# Designing a minibinder for an ankyrin repeat protein

The starting design is a 65-residue minibinder that rests two helices against an ankyrin repeat-containing protein from Flavobacteriaceae. All structures and outcomes here come from computed predictions of the interface, and no affinity has been measured.

Target sequence: MSLFKIIRENKYDKFINEFSEKDLTLTDSQKYNLLMVSIFEGAKEISFFLIDKGIDLNYQDKKGQTVLHHLAIYYDKHILIKILGNDIDINISDNYGNQALWSAVFNDKGFGKRTEMVKLLIDYGADPNHINNVNKSPIEISQIAGYKEVYKIMSESIS

Starting design: MSKREFFKELQDDLLGAANSSEEKFRELAKEYLKEPPDVPDFTSEDREEVERLLETFYKIYLKKQ

Predicted structure:
């Protein structure tokens, strides 16, 4: 039975009963690991379990994206705090040159939906000036998009 | 599809279009701005989020400065 199917059904007890620590390196046909799929599906208890078991938080999918990039889309404050409390490299770039901070700013959408994530990433040392493959930094895209709250958070961190 | 899957597919498609023509982007935008999407509990706020992501992507990758 696929552990990925158990995650999609959000069956925590079945997952725990069938999981072994050798499974931490499993990936699906799309090269997502167990933690990524649990985040996509909103299976929060499984996500916490996998983080506690020491799943590789720096693992990169086909697009070079880590769980932090995916949390910019599937935001959950408690999972984010849990991940940042572990040994993670927050500065990993995806195949587009984007670090997680860039993805968080992009997903703020001007509604303040990612101000918490931006603050946390900056507190953990994310670089608001890191340019991507089209020479755009997180602070620049906040200006281009008119996302004033995340712009202010980043500009104050630089001063 | 779920709302989560919809937004994931949108962002995957946008990243895949980063070096595409403006015409390709406009086709993609038309697809994602169809009214209403077959997505449970899709709100007017969700539509505003789609519009903001598309506008921001256009400004970052396609609009000449």
């Amino acid at each position: 039975m696929s552990l990925f199917k158990i995650i999609r059904e959000n069956k925590y007890d079945k997952f725990i009963n069938e999981f072994s620590e050798k499974d931490l390196t499993l990936t699906d046909s799309q090269k997502y690991n167990l933690l990524m799929v649990s985040i996509f599906e909103g299976a929060k208890e499984i996500s916490f379990f996998l983080i506690d078991k020491g799943i590789d938080l720096n693992y990169q999918d086909k697009k070079g994206q880590t769980v932090l990039h995916h949390l910019a889309i599937y935001y959950d404050k408690h999972i984010l705090i849990k991940i940042l409390g572990n040994d993670i490299d927050i500065n990993i770039s995806d195949n587009y040159g984007n670090q997680a901070l860039w993805s968080a700013v992009f997903n703020d959408k001007g509604f303040g939906k990612r101000t918490e994530m931006v603050k946390l990433l900056i507190d953990y040392g994310a670089d608001p000036n890191h340019i991507n493959n089209v020479n755009k930094s997180p602070i620049e895209i906040s200006q281009i998009a008119g996302y004033k709250e995340v712009y202010k958070i980043m500009s104050e961190s630089i001063s | 599809m779920s709302k989560r899957e919809f937004f994931k597919e949108l962002q995957d498609d946008l990243l895949g279009a980063a070096n595409s023509s403006e015409e390709k982007f406009r086709e993609l935008a038309k697809e994602y701005l169809k009214e209403p999407p077959d997505v449970p509990d899709f709100t007017s706020e969700d539509r505003e989020e789609v519009e903001r992501l598309l506008e921001t992507f256009y400004k970052i990758y396609l609009k000449k400065q």

On binder helix 1, R4 and K8 lie against target Y74, Q11 hydrogen-bonds to target N107, and L15 rests on target Y96. On helix 3, E48, E49 and R52 meet the target loop carrying K109 and F111, with E49 forming salt bridges to target K109 and K113. Farther along, binder L53, T56, F57 and I60 gather around target F106.

Each trial makes substitutions in the working design, the best binder so far, and is compared with it.

## The charged end of helix 3

Trial 1 combines L15Y, E45W and E49D. L15 packs against target Y96, E45 has no stable contact, and E49 holds the salt bridges. Predicted affinity falls sharply. The binder shifts, Y15 hydrogen-bonds to target D94, N98 and S103, and neither W45 nor D49 engages the target. Aspartate may be too short to reach the lysines, though the tyrosine could also be displacing the binder.

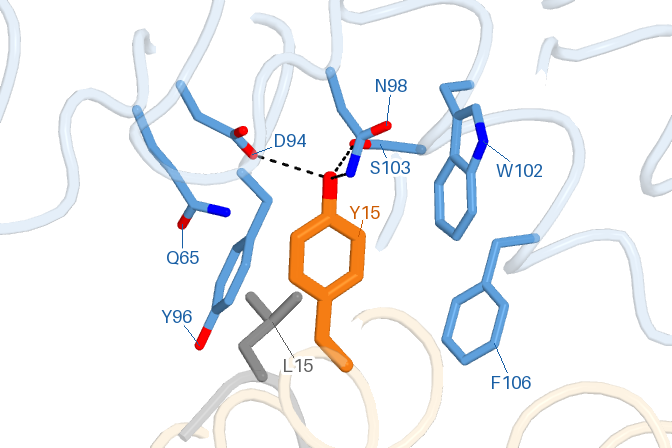
L15Y near target D94, Y96, N98 and W102, with the old side chain in gray, the new one in orange and target residues in blue. Throughout, dashed lines are the polar contacts of just the one model drawn; the text counts only contacts that most of the models share.

Trial 2 pairs E35L, in a loop without steady target contact, with E48K, whose glutamate leans on target F111. Predicted affinity is lower. Neither new residue makes a lasting contact, and binder E49 loses its salt bridge to target K113. An added positive charge may be unwelcome near this lysine-bearing loop.

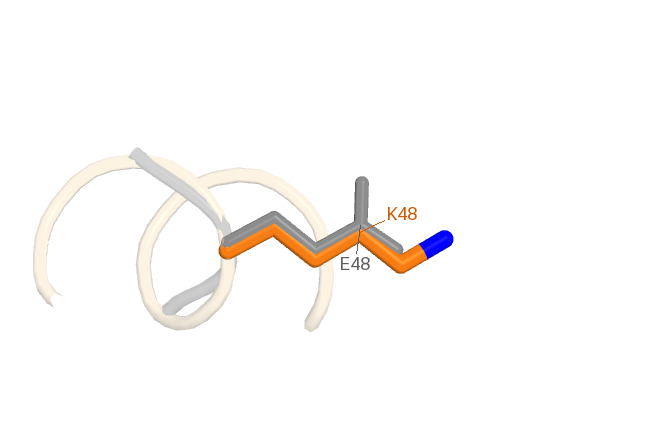
E48K, with the old binder laid onto the new pose and no target residue close enough to draw.

Trial 3 introduces R4S, E45M and E49Q. R4 touches target Y74, E45 has no regular partner, and E49 pairs with the target lysines. The result is a large fall in predicted affinity. The binder cannot be placed reliably, so the new contacts are unknown. Glutamine cannot form salt bridges, but losing the arginine may matter too.

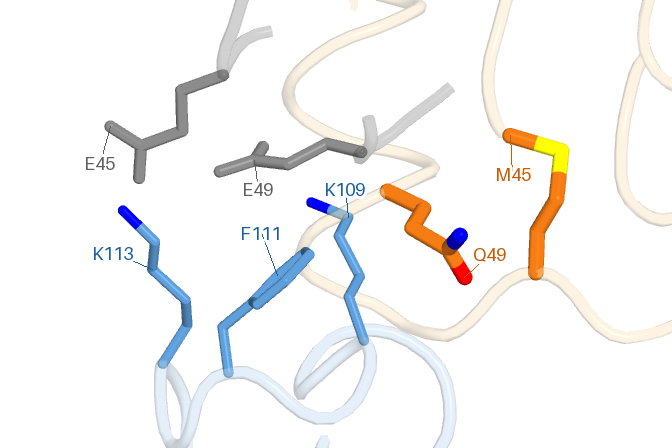
E49Q and E45M laid onto the earlier design's pose, near target K109, F111 and K113.

## The aromatic patches around target Y74 and F106

Trial 4 makes K8R and F57N. K8 hydrogen-bonds to target Y32 and packs against target F40 and Y74, while F57 contacts target F106. Predicted affinity is much lower, and no dependable pose emerges. Asparagine is a poor chemical match for a phenyl ring, although this trial alone cannot separate the substitutions.

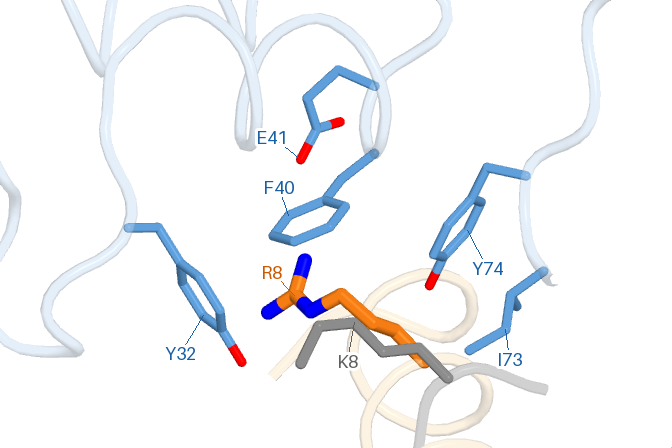
K8R among target Y32, F40, I73 and Y74.

Trial 5 tests I60F alone. The isoleucine nestles among target W102, F106, K136 and I141. Predicted affinity falls steeply, leaving the binder's position uncertain. Both side chains are hydrophobic, so shape is the likely cause: a broad, rigid ring may not fit the space that isoleucine fills.

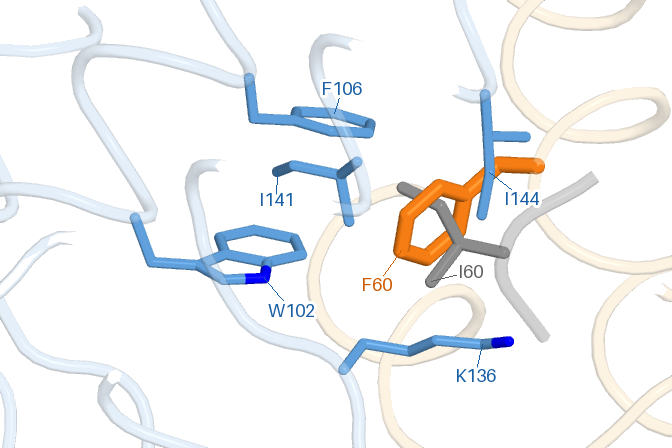
I60F beside target W102, F106, K136 and I141.

In trial 6, D12G accompanies T56F. D12 forms a salt bridge with target K63. T56 sits against target F106, A145 and Y147 and hydrogen-bonds to that tyrosine. Predicted affinity is far lower, with no trustworthy pose. Glycine gives up the charge and tends to weaken helices, while phenylalanine replaces a hydroxyl with bulk. Either could be responsible.

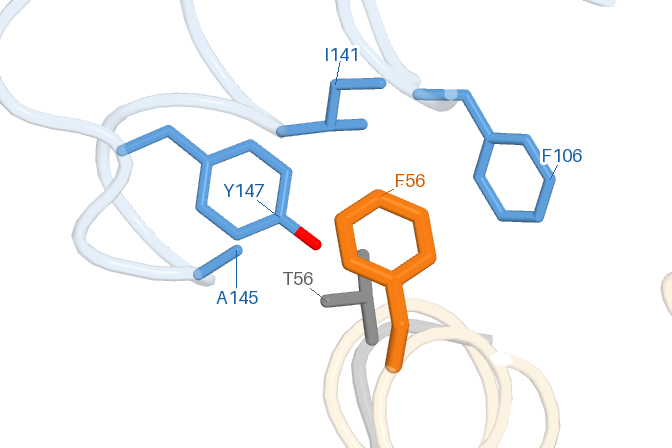
T56F with target F106, I141, A145 and Y147.

Trial 7 takes K8R by itself, replacing the lysine that touches target Y32, F40 and Y74. Predicted affinity rises, and the variant becomes the working design. R8 keeps the packing on target F40 and Y74 without the hydrogen bond to Y32. Its flat guanidinium group probably suits these aromatic rings. The result also points to F57N as the source of the loss in trial 4.

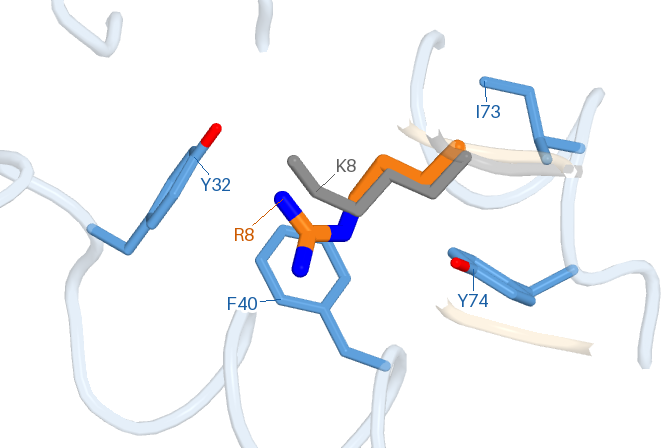
K8R next to target Y32, F40, I73 and Y74.

## The end of helix 1 and the middle of helix 3

Trial 8 makes A18L, where the alanine has no steady contact with the target. Predicted affinity falls. L18 reaches target Y96, but binder R8, T56 and K59 lose packing on target Y74, A145 and I144, respectively. In this setting, the new contact seems to come at the expense of existing ones.

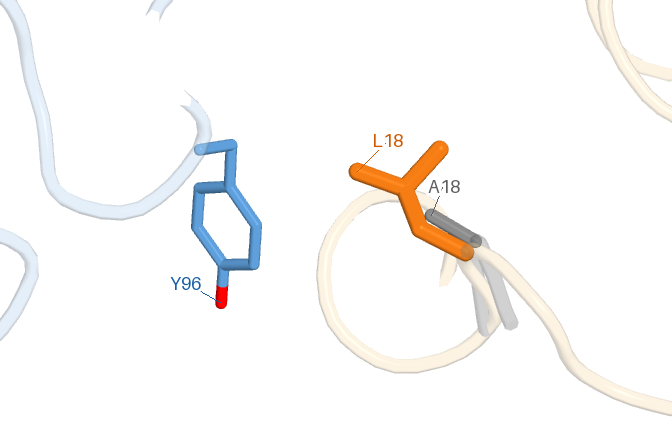
A18L beside target Y96.

Trial 9 joins N19M to L53W. N19 has no consistent partner, and L53 lies against target F106 and K109. Predicted affinity is much lower. M19 reaches target Y96 and V134, and W53 keeps the leucine's partners. However, binder E49 loses its salt bridge to target K113, and binder R52 its hydrogen bond to the target K109 backbone. The large indole may disturb the fit against that loop, though the methionine's part is unknown.

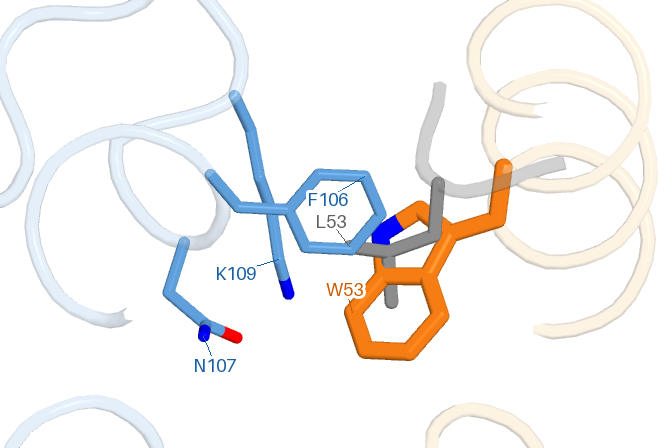
L53W near target F106, N107 and K109.

## The target's K109 loop and the binder behind it

Trial 10 combines L14I and E49K. L14 only grazes target F106, whereas E49 pairs with target K109 and K113. A large fall in predicted affinity follows. I14 makes no stable contact, and K49 still packs on target K109 and F111 but has no salt bridges. Like charges now face each other, a plausible cause. Aspartate, glutamine and lysine at position 49 have all accompanied large losses, though always alongside other substitutions.

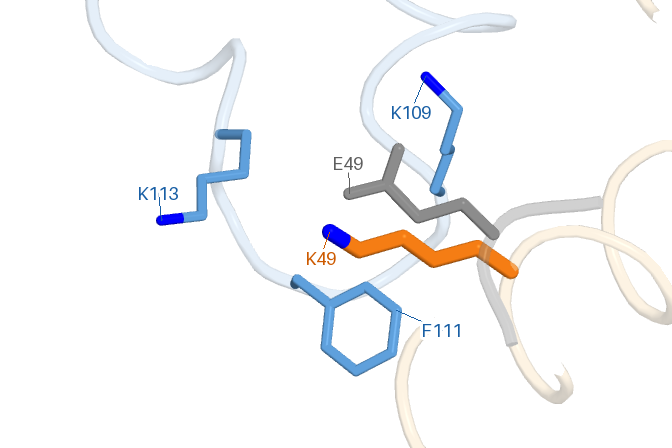
E49K facing target K109, F111 and K113.

Trial 11 makes P40E in a binder loop and V50A in helix 3, neither position being in steady contact with the target. Predicted affinity is higher, and both substitutions join the working design. The new residues also stay clear of the target, so contacts do not explain the gain. Alanine's preference for helices or glutamate's negative charge might contribute.

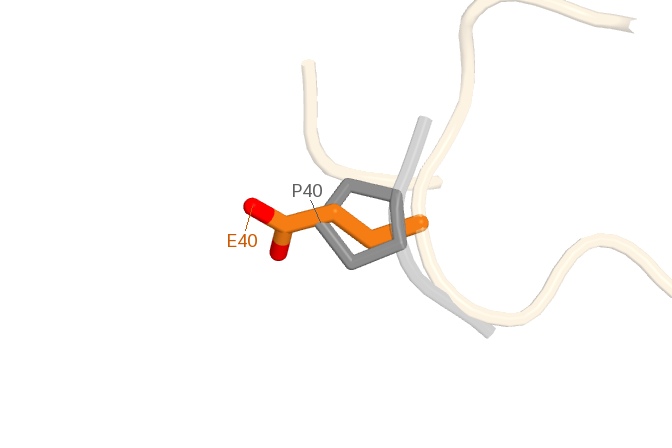
P40E, with no target residue near enough to draw.

Trial 12 tests R52L. The arginine hydrogen-bonds to the backbone of target K109 and packs against both that residue and F111. Predicted affinity falls a long way. L52 retains only the packing on K109, and binder E49 loses touch with target F111. Leucine is shorter and has no side-chain hydrogen-bond donor, so it probably cannot secure the loop.

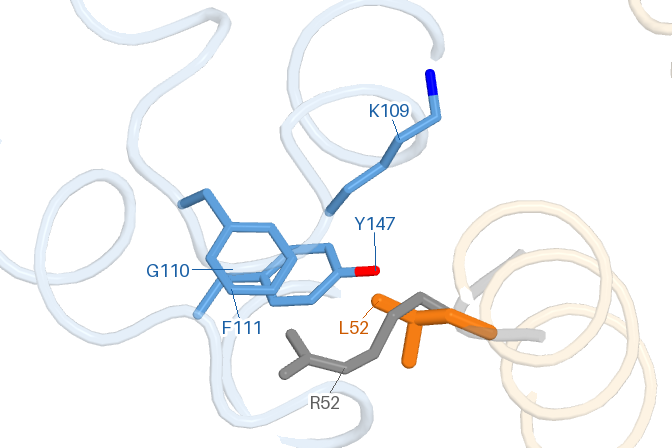
R52L alongside target K109, G110, F111 and Y147.

Trial 13 replaces the same arginine through R52M and adds L14F, where the leucine brushes target F106. Predicted affinity is lower. F14 finds no lasting partner, while M52 packs on target K109 and Y147, which may soften the loss relative to leucine. Both replacements at position 52 give up the backbone hydrogen bond and the F111 contact, suggesting that hydrophobic packing alone cannot stand in for arginine.

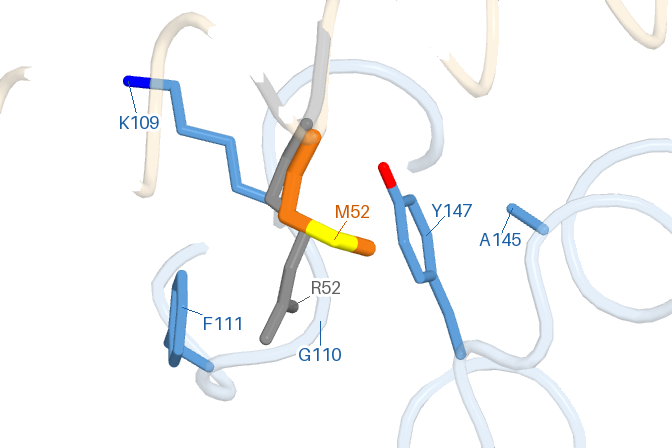
R52M near target K109, F111, A145 and Y147.

## Around target F106 and N107

Trial 14 makes F57D, replacing a ring that packs against target F106. Predicted affinity is far lower, and the binder has no reliable placement. Burying a carboxylate against a nonpolar surface is costly. Together with F57N, this suggests that small polar side chains do not suit the position.

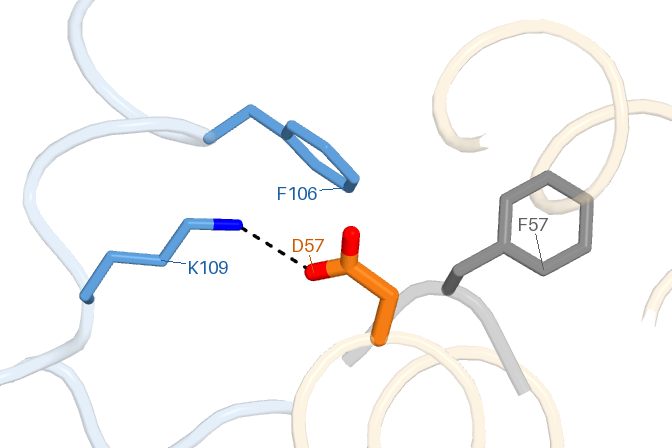
F57D near target F106 and K109.

Trial 15 brings together E5S, Q11N and G16P. E5 and G16 make only glancing contact with target Y74 and Y96, respectively, while Q11 packs on target I73 and hydrogen-bonds to N107. Predicted affinity rises, and all three are carried forward. S5 remains peripheral, N11 preserves the glutamine's interactions, P16 packs on target Y96, and binder L14 settles against target F106. The shorter amide may let the helix sit closer, and proline adds nonpolar surface, but no single substitution can be credited.

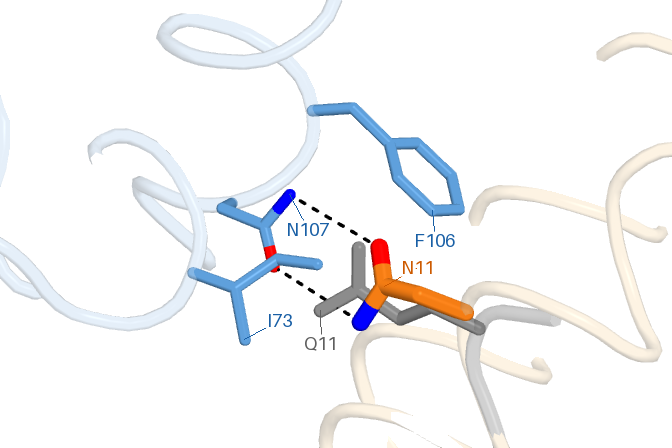
Q11N with target I73, F106 and N107.

Trial 16 pairs L53Y with F57V. L53 now touches target F106, N107 and K109, and F57 rests on F106. Predicted affinity falls sharply. Y53 adds hydrogen bonds to target N107 and K109, and V57 still reaches F106, but binder N11 and R8 lose their hydrogen bonds to target N107 and Y74. As with tryptophan, a ring at position 53 may crowd its neighbors. Valine, short and poorly suited to helices, could add to the cost.

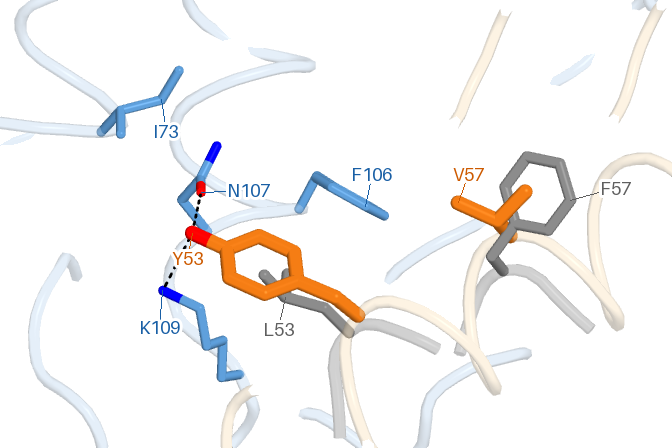
L53Y and F57V near target I73, F106, N107 and K109.

Trial 17 combines A18L and F57M. A18 has no stable target contact, and F57 packs on target F106. Predicted affinity is higher, so both substitutions are kept. L18 now meets target V134 rather than Y96, M57 spans target W102 and F106, and binder I60 gains packing on target W102 and I144. Flexible methionine may let this cluster settle more closely. Since A18L alone lowered predicted affinity earlier, either its effect depends on the surrounding sequence or methionine outweighs it.

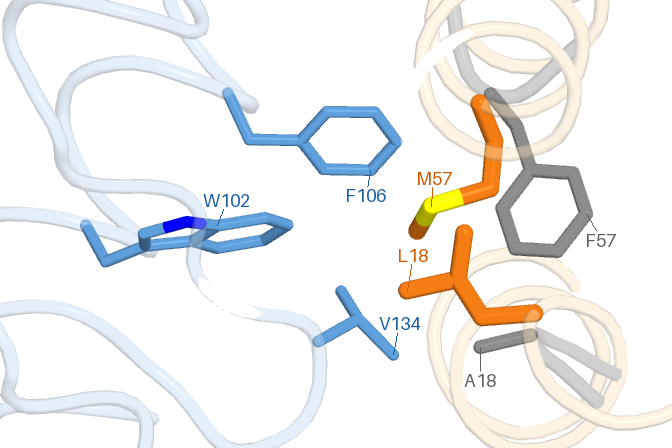
F57M and A18L with target W102, F106 and V134.

## What the target wants from a binder

The best design overall carries E5S, K8R, Q11N, G16P, A18L, P40E, V50A and F57M. Its predicted affinity is far higher than that of the start, and its interface is modelled with confidence.

Final design: MSKRSFFRELNDDLLPALNSSEEKFRELAKEYLKEPPDVEDFTSEDREEAERLLETMYKIYLKKQ

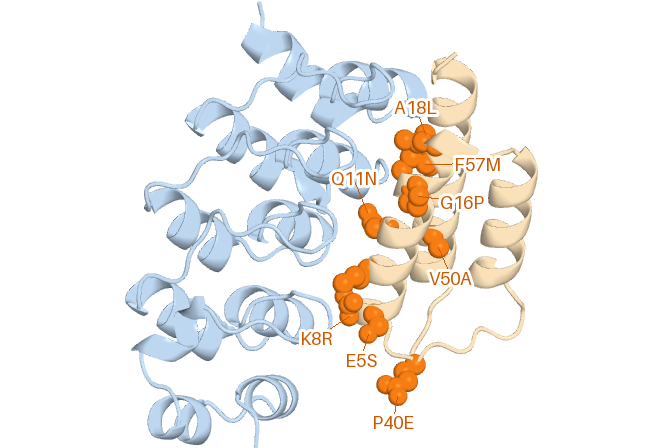
The final complex, with the target in pale blue, the binder in pale orange and side chains that differ from the start as orange spheres.

The predictions favor a closely fitted, largely hydrophobic face over target W102, F106 and I141. On the binder, this means leucine at 53, threonine at 56 with its hydrogen bond to target Y147, methionine or phenylalanine at 57, and isoleucine at 60. Beside that patch, they favor glutamate at binder position 49 for target K109 and K113, and arginine at 52 for the loop backbone and F111. On helix 1, they favor arginine at 8 against target F40 and Y74, an amide at 11 for target N107, and nonpolar residues at 15 and 16 against target Y96.

The predictions argue against a ring at binder position 60, a small polar residue at 57, and a hydrophobic replacement at 52. With less certainty, because the substitutions came in combinations, they also disfavor aromatics at 15, 53 and 56, and lysine at 48 or 49. Added contacts appear to help only when the binder keeps its hold on both the hydrophobic patch and the charged loop.